Designing a minibinder for an Acinetobacter DUF2958 protein

How does a small helical protein cover oily patches that lie among charged groups? That is the problem posed by this site on a DUF2958 domain-containing protein from Acinetobacter, where aromatic and aliphatic side chains sit beside acids, bases and loop backbone. A binder has to bury the nonpolar surface while leaving the polar groups with partners or with water.

The target sequence is: MIIAESIFSRIGNLRKVMSDPQIACLLSGTKGVESEHYKDLIIKVDDIVAKCPVTYQTDGQGDNAICQMHYFKGDSDVYIVELDVAGPPHTQAYGVIRLNGGYPELGYIDLDELIKYGFELDLYYDQQTVGEVMRKLTYE

The 87-residue starting binder is: SDEDELEELEALYRKRAERGGNDEATKREYSAIFSRVKRLFARAAGSAASLRRRIQSLRRAIIVALYPNKEELDAYIAELAGEEAAQ

Structure prediction before any mutation:
């Protein structure tokens, strides 16, 4: 059962980047009439986590580095460029941080704390470069 | 429109949450809203980013209301994962 084994094995990666409530939402969606859409979302996130650059791998790319993931809460946005998933309870990330509609800054992110504070992984995020994100957040 | 349906579902969620409670009738009301939000979320994949994020946030709020403690949520996830493995 390739599909059953694949979905079950992907939960481990999902837990590195999203809360259990969000995982439950995705899994429940795989049981209804929109099952294929929700399975595609799970596969998408799993793939992004597996391929996301780790610490220092984007050195030298500057504004051309790709923001791999986007988290949101209200007027706050966090974009992940590098992700070092060392296993629970610590997951270090690096990216663009914009709190409460303020000015965007690059910095290190404690992903576990981000998720604990209620930031939600944006499941329909289309990847943009750091330069595109910084310009959008600065001049919007 | 998708935005009109979202506004209706947000209103239903708010009214349910304001009344409180955690009995089976309350859970059935949340489950009904949740089913509609899951379909709306999938249907609205091409919508404006702000609309998509509002739908996603409502979907999460409802699951948290349905499974407010870790034990209940873990059991629900395990059941869903077990059903997937059995397919």
């Amino acid at each position: 059962m390739i599909i059953a084994e694949s979905i079950f094995s992907r939960i481990g990666n999902l837990r590195k980047v999203m809360s259990d409530p969000q995982i439950a939402c995705l899994l429940s969606g795989t049981k209804g009439v929109e099952s294929e859409h929700y399975k595609d979302l799970i596969i998408k996130v799993d793939d992004i986590v597996a391929k996301c650059p780790v610490t220092y791998q984007t050195d030298g790319q500057g504004d051309n580095a790709i923001c791999q993931m986007h988290y949101f809460k209200g007027d706050s946005d966090v974009y992940i460029v590098e992700l070092d998933v060392a296993g629970p309870p610590h997951t270090q990330a690096y990216g663009v941080i914009r709190l409460n509609g303020g000015y965007p800054e690059l910095g290190y992110i404690d992903l576990d704390e981000l998720i604990k504070y209620g930031f939600e992984l944006d499941l329909y995020y289309d990847q943009q470069t750091v330069g595109e994100v910084m310009r959008k957040l600065t001049y919007e | 429109s998708d935005e009109d349906e979202l506004e209706e579902l947000e209103a239903l969620y708010r009214k349910r949450a304001e009344r409180g409670g955690n009995d089976e009738a309350t859970k059935r009301e949340y489950s009904a809203i949740f089913s509609r939000v899951k379909r709306l979320f999938a249907r609205a994949a091409g919508s404006a980013a702000s609309l998509r994020r509002r739908i996603q946030s409502l979907r999460r709020a409802i699951i948290v209301a349905l499974y407010p403690n870790k034990e209940e949520l873990d059991a629900y996830i395990a059941e869903l994962a077990g059903e997937e493995a059995a397919q």

Every structure and outcome here is computed, and none comes from a measurement. The binder meets the target with its second, third and fourth helices. Each round changes the working design, meaning the best so far, and is judged against it.

What happens when the binder takes Q56N in helix 3 and L73Y in helix 4? The pair comes out far behind in the prediction and is dropped. Q56 lies against target F72 and L123 and hydrogen bonds to the backbone of L121 and L123. The shorter asparagine bonds to target Y38 and Y124 instead. Y73 trades contact with target P21 for A24 and bonds to the backbone of D20. The binder shifts, and its F34 leaves target C25 and S28. Losing the glutamine's anchorage is a plausible cause, but either replacement could be responsible.

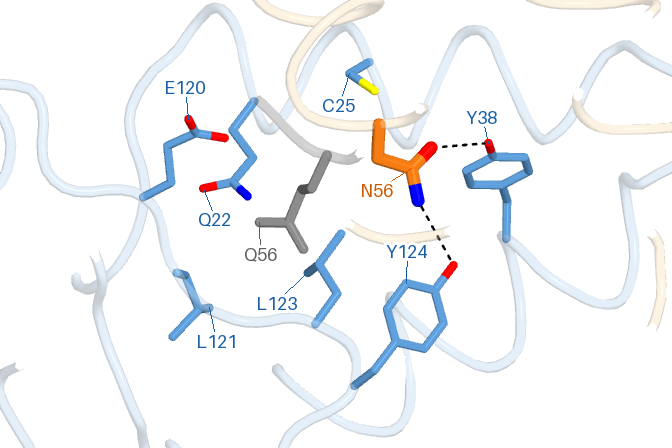
Q56N near target Y38, L121, L123 and Y124, with the old side chain gray, the new one orange and target residues blue. Each close-up shows one of several predicted models, with close polar atoms joined by dashes; only those that persist from model to model count as bonds in the text.

How does the binder fare with I63K in helix 3 and I77Y in helix 4? It scores far below the working design, so both isoleucines stay. I63 rests on target P21 and C25, and I77 on D20 and A24. The variant cannot be placed reliably, leaving no new contacts to read. A charge on a nonpolar patch or a large ring in a snug space could each disturb the fit.

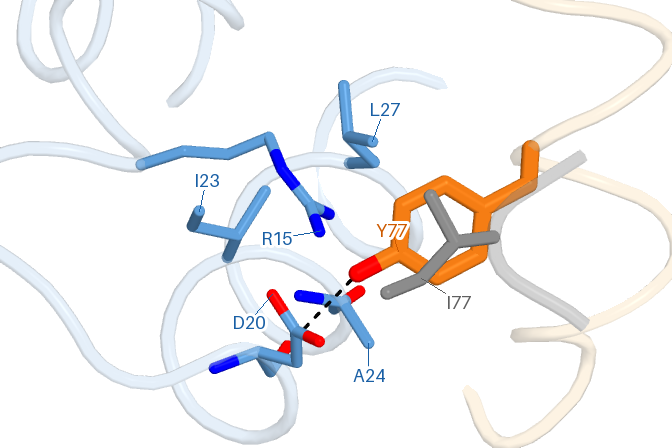
I77Y beside target D20, I23, A24 and L27.

What does Q87W do at the binder's C-terminus? It is predicted to be neutral and is not kept. The glutamine has no stable partner, whereas the tryptophan lies against target I7, R10, K39, I42 and I43. Binder R60 also gains a salt bridge to target E120. These additions bring no evident benefit, perhaps because holding a mobile chain end still has a cost of its own.

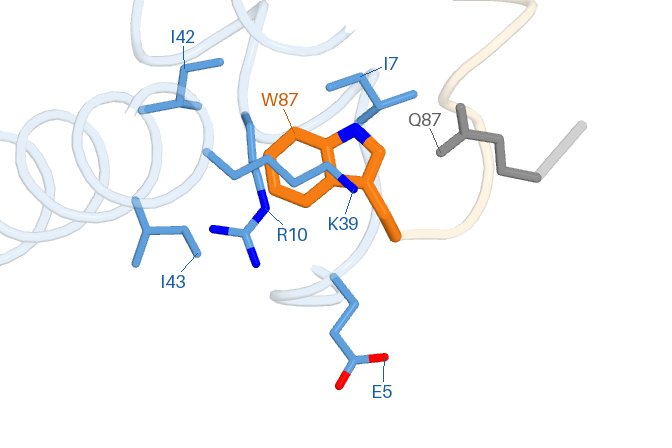
Q87W near target I7, R10, K39, I42 and I43, with the old binder laid onto the new pose.

What follows from A42G in helix 2 together with A85N in helix 4? The prediction puts this pair behind, and it is set aside. A42 touches target E34 and H37, while glycine only grazes H37, Y38 and Y124. Binder position 85 has no lasting contact in either form. The missing methyl group is the likelier culprit, although both glycine and asparagine support a helix less well than alanine does.

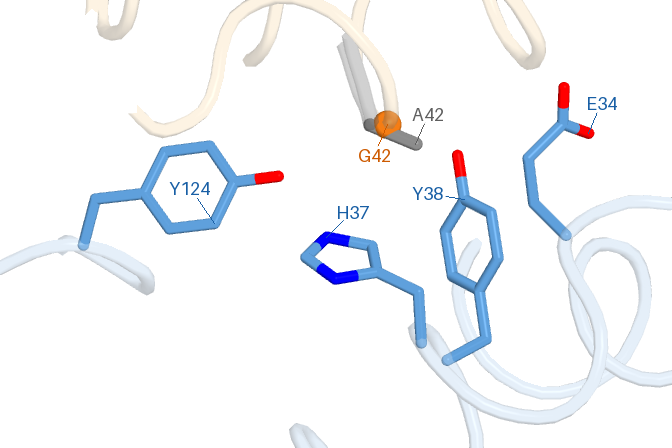
A42G facing target E34, H37, Y38 and Y124.

Does removing a charge from helix 2 with K38M matter? The variant scores about level, and lysine remains. K38 touches target S28 and Y38, and its backbone hydrogen bonds to that tyrosine. Methionine keeps both interactions with the tyrosine but leaves S28. Elsewhere, binder R53 loses its salt bridge to target D122, and binder S57 its bond to target E120. The lysine's charge appears dispensable.

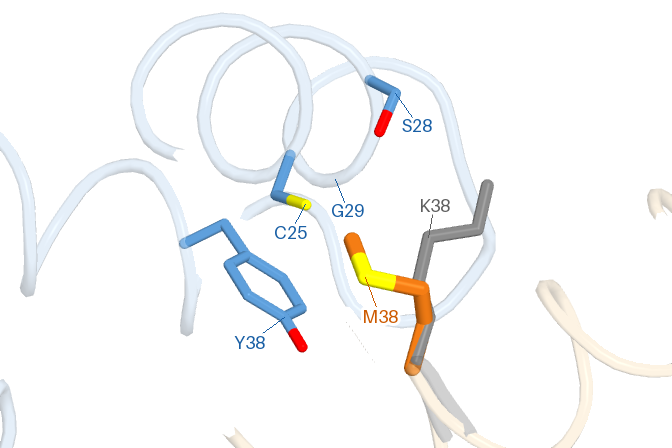
K38M beside target S28, G29 and Y38.

What about A45M, in the loop after helix 2, combined with R60H in helix 3? Together they come out even in the prediction, and neither is adopted. M45 keeps alanine's contact with target Y124 and adds H37. H60 stays against target E120, as arginine does, and adds P21. Meanwhile, binder R59 exchanges its hydrogen bond to target Y38 for simple contact. Gains and losses may cancel, or all may be small.

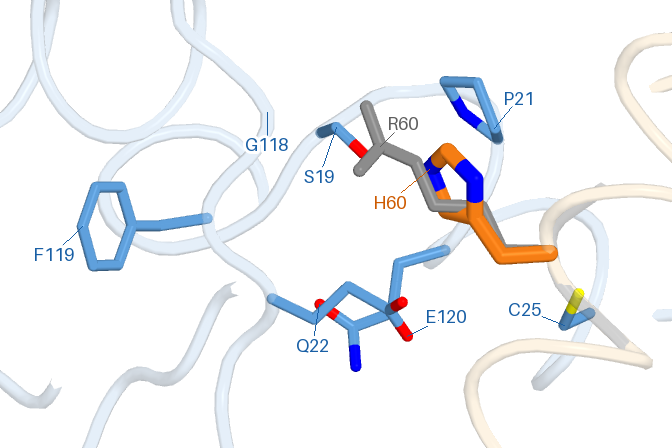
R60H near target P21, G118, F119 and E120.

How does A42V compare? It scores above the working design and is carried forward. Valine retains alanine's contacts with target E34 and H37 and also reaches Y38. Binder F41 gains contact with target L41, while binder R39 leaves target V33. A somewhat larger nonpolar side chain probably fills this space better, an inference that also fits the poorer showing of the glycine-containing variant.

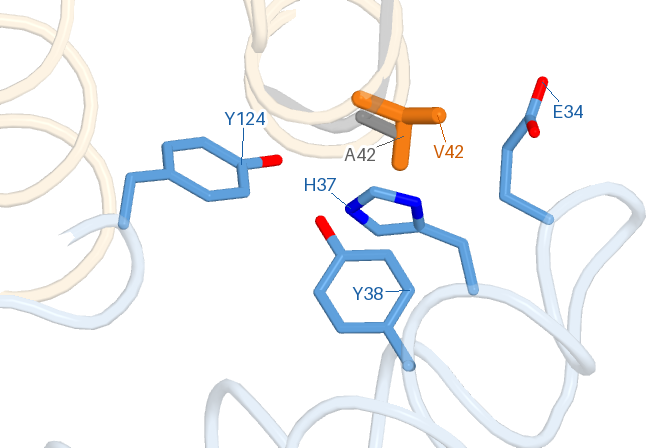
A42V facing target E34, H37, Y38 and Y124.

With V42 in place, what do A45V and Q56S do? They are predicted to be strongly deleterious and are discarded. V45 touches target Y124 just as alanine does. Serine, however, merely brushes target F72 and E120, giving up glutamine's bonds to the backbone of L121 and L123. Binder R53, S57 and R59 lose their polar links to target D122, E120 and Y38 respectively, though R53 finds the backbone of target G74. Both rounds that shorten Q56 fare badly, which suggests that its reach matters, but neither tests it alone.

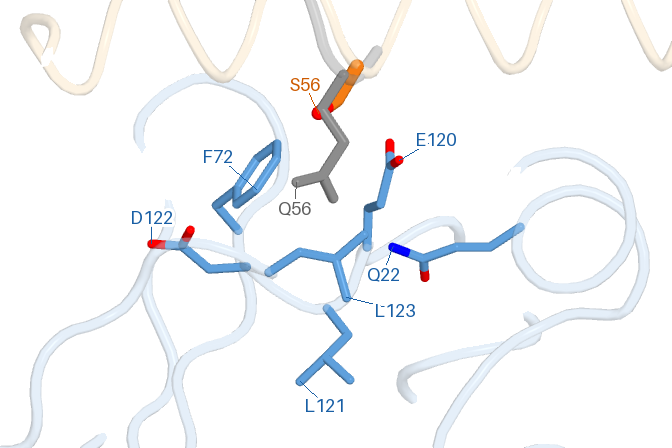
Q56S near target F72, E120, L121 and L123.

What is the effect of Q87L at the chain's end? The prediction is essentially unchanged, so glutamine stays. Neither side chain settles against the target. Taken with the tryptophan result, this suggests that the terminal residue has little influence.

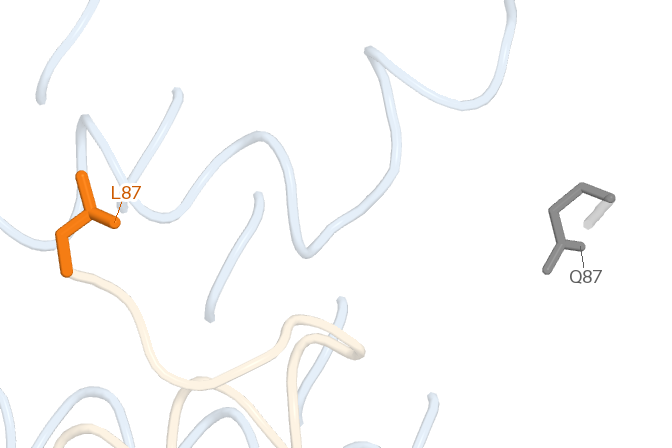
Q87L with the old binder laid onto the new pose and no target residue close enough to draw.

What if E83D shortens an acid in helix 4? This replacement is predicted to be neutral and is passed over. In the working design, E83 lies against target K31 and forms a salt bridge with it, whereas aspartate hardly reaches the lysine. The bridge seems to be worth little, as is common where water competes for both charges.

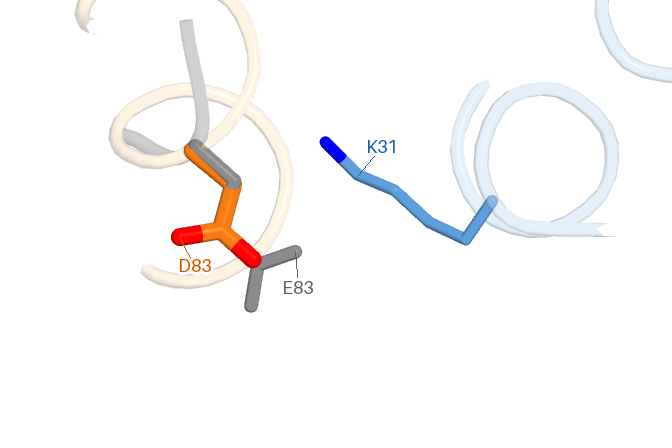
E83D beside target K31.

How does helix 3 respond to R53Y? The design scores about the same, and arginine is retained. R53 touches target F72 and forms salt bridges with D77 and D122, but also sits near the positive K136. Tyrosine gives up those charge interactions and lies against target F72, K73, G74 and E120. Binder S57 and R59 lose hydrogen bonds, while binder R52 picks up target F72 and a salt bridge to D122. The neighboring arginine may be compensating for the one removed.

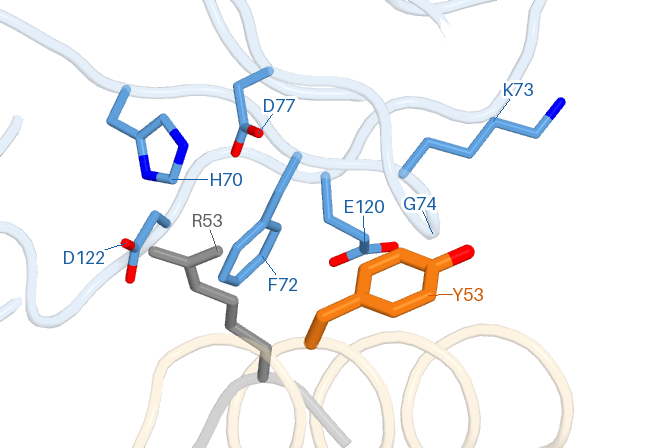
R53Y among target F72, K73, G74, D77, E120 and D122.

Where does E83M leave the design? It comes out neither ahead nor behind in the prediction, and E83 stays. Methionine makes only glancing contact with target K31 and cannot form glutamate's salt bridge, but binder E84 now pairs with that lysine. As with aspartate, the bridge from position 83 looks optional.

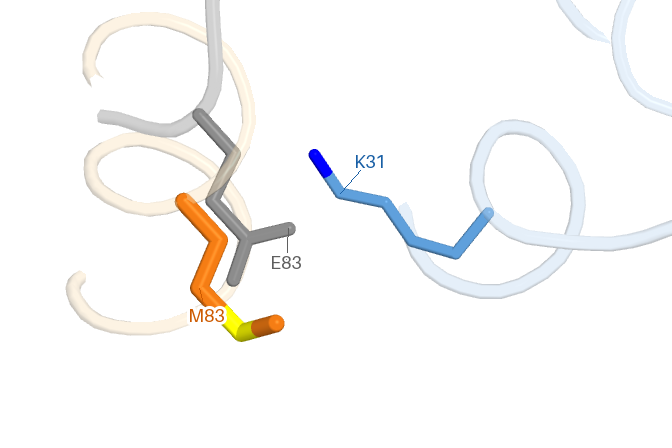
E83M beside target K31.

What comes of placing a positive charge in helix 4 with I77R? The variant scores below the working design and is dropped. Arginine keeps isoleucine's contacts with target D20 and A24 and adds a salt bridge to D20, but it also approaches the positive target R15. Repulsion or a poorer nonpolar fit may outweigh the bridge. A preference for a compact hydrophobic residue would also agree with the earlier round containing I77Y.

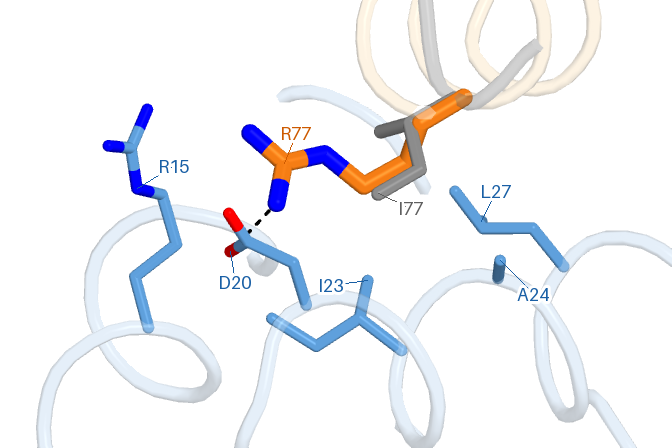
I77R near target R15, D20 and A24.

What do K38E in helix 2 and A81L in helix 4 do together? They come out ahead in the prediction, and both join the working design. E38 preserves lysine's contact and backbone bond with target Y38 and adds G29. Where A81 only skims target F8, leucine settles against I11 and L27. Binder Q56 gains a bond to target E120, and binder R59 moves its bond from target Y38 to the backbone of C25. Binder R39 regains target V33, while F41 leaves target L41. Leucine's nonpolar burial is an appealing explanation, but the two replacements cannot be credited separately.

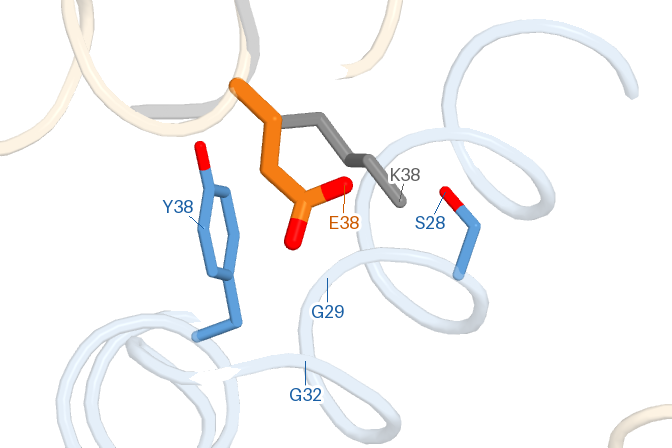
K38E beside target S28, G29, G32 and Y38.

How does the binder fare with E38R alongside R52A in helix 3? The combination is predicted to be deleterious and is not kept. R38 retains glutamate's contacts, adding a salt bridge to target E34 and a bond to the backbone of S28. A52 still touches target Y124, as arginine does. However, the recently gained bonds from binder Q56 and R59 disappear, with R59 returning to target Y38, and binder R39 moves from target V33 to E34. These rearrangements or the loss of the long R52 side chain may be costly, but the contacts do not settle which.

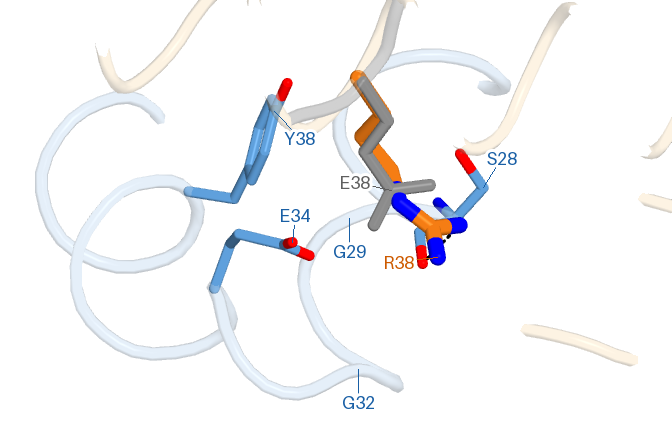
E38R near target S28, G29, E34 and Y38.

What difference does E38D make? It scores on a par with the working design, so glutamate stays. Aspartate loses target G29 but keeps the contact and backbone bond with target Y38, and adds a side-chain hydrogen bond to it. That backbone bond survives every replacement tried here, which may help explain why either acid serves.

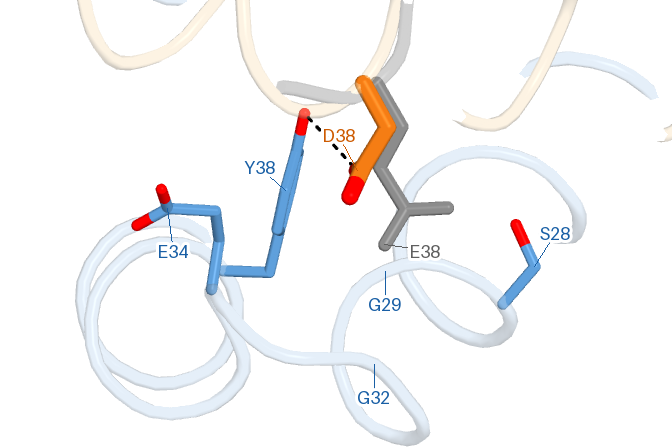
E38D near target S28, G29, E34 and Y38.

The best design overall carries K38E, A42V and A81L. It comes out far ahead of the starting binder in the prediction, and its interface is modelled with confidence.

Its sequence is: SDEDELEELEALYRKRAERGGNDEATKREYSAIFSRVERLFVRAAGSAASLRRRIQSLRRAIIVALYPNKEELDAYIAELLGEEAAQ

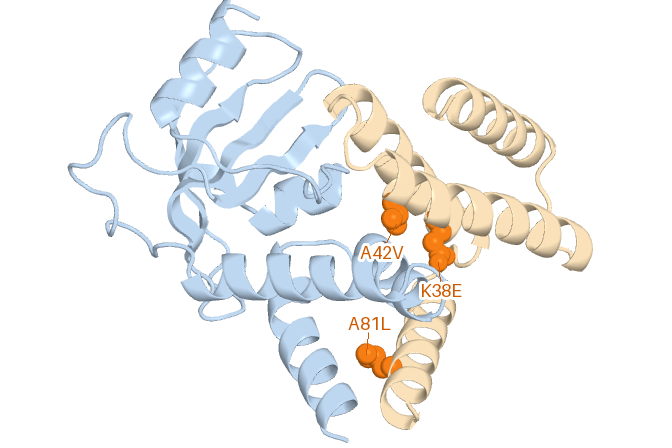
The whole final complex, with the target pale blue, the binder pale orange and the side chains changed by K38E, A42V and A81L as orange spheres.

What, then, does this target want from a binder? The predictions favor nonpolar side chains sized to their spaces. On helix 2, F34 covers target C25 and S28, F41 meets target Y38, L123 and Y124, and valine suits position 42 better than alanine. Binder I63, V64, L73, Y76, I77 and L80 line the target helix that begins at D20. Leucine at binder position 81, reaching target I11 and L27, is favored in combination with an acid at position 38.

Among the polar contacts, the predictions favor keeping binder Q56, which is long enough to bond to the backbone of target L121 and L123, with R52, R59 and R60 around it. Binder positions 83 and 87 tolerate the replacements tried, and position 53 accepts arginine or tyrosine. Arginine at 77 is best avoided. So, on the weaker evidence of paired replacements, are a shorter residue at 56, glycine at 42, lysine at 63, tyrosine at 73 or 77, and E38R with R52A. An added salt bridge or a longer list of contacts is not in itself a sign of better predicted binding.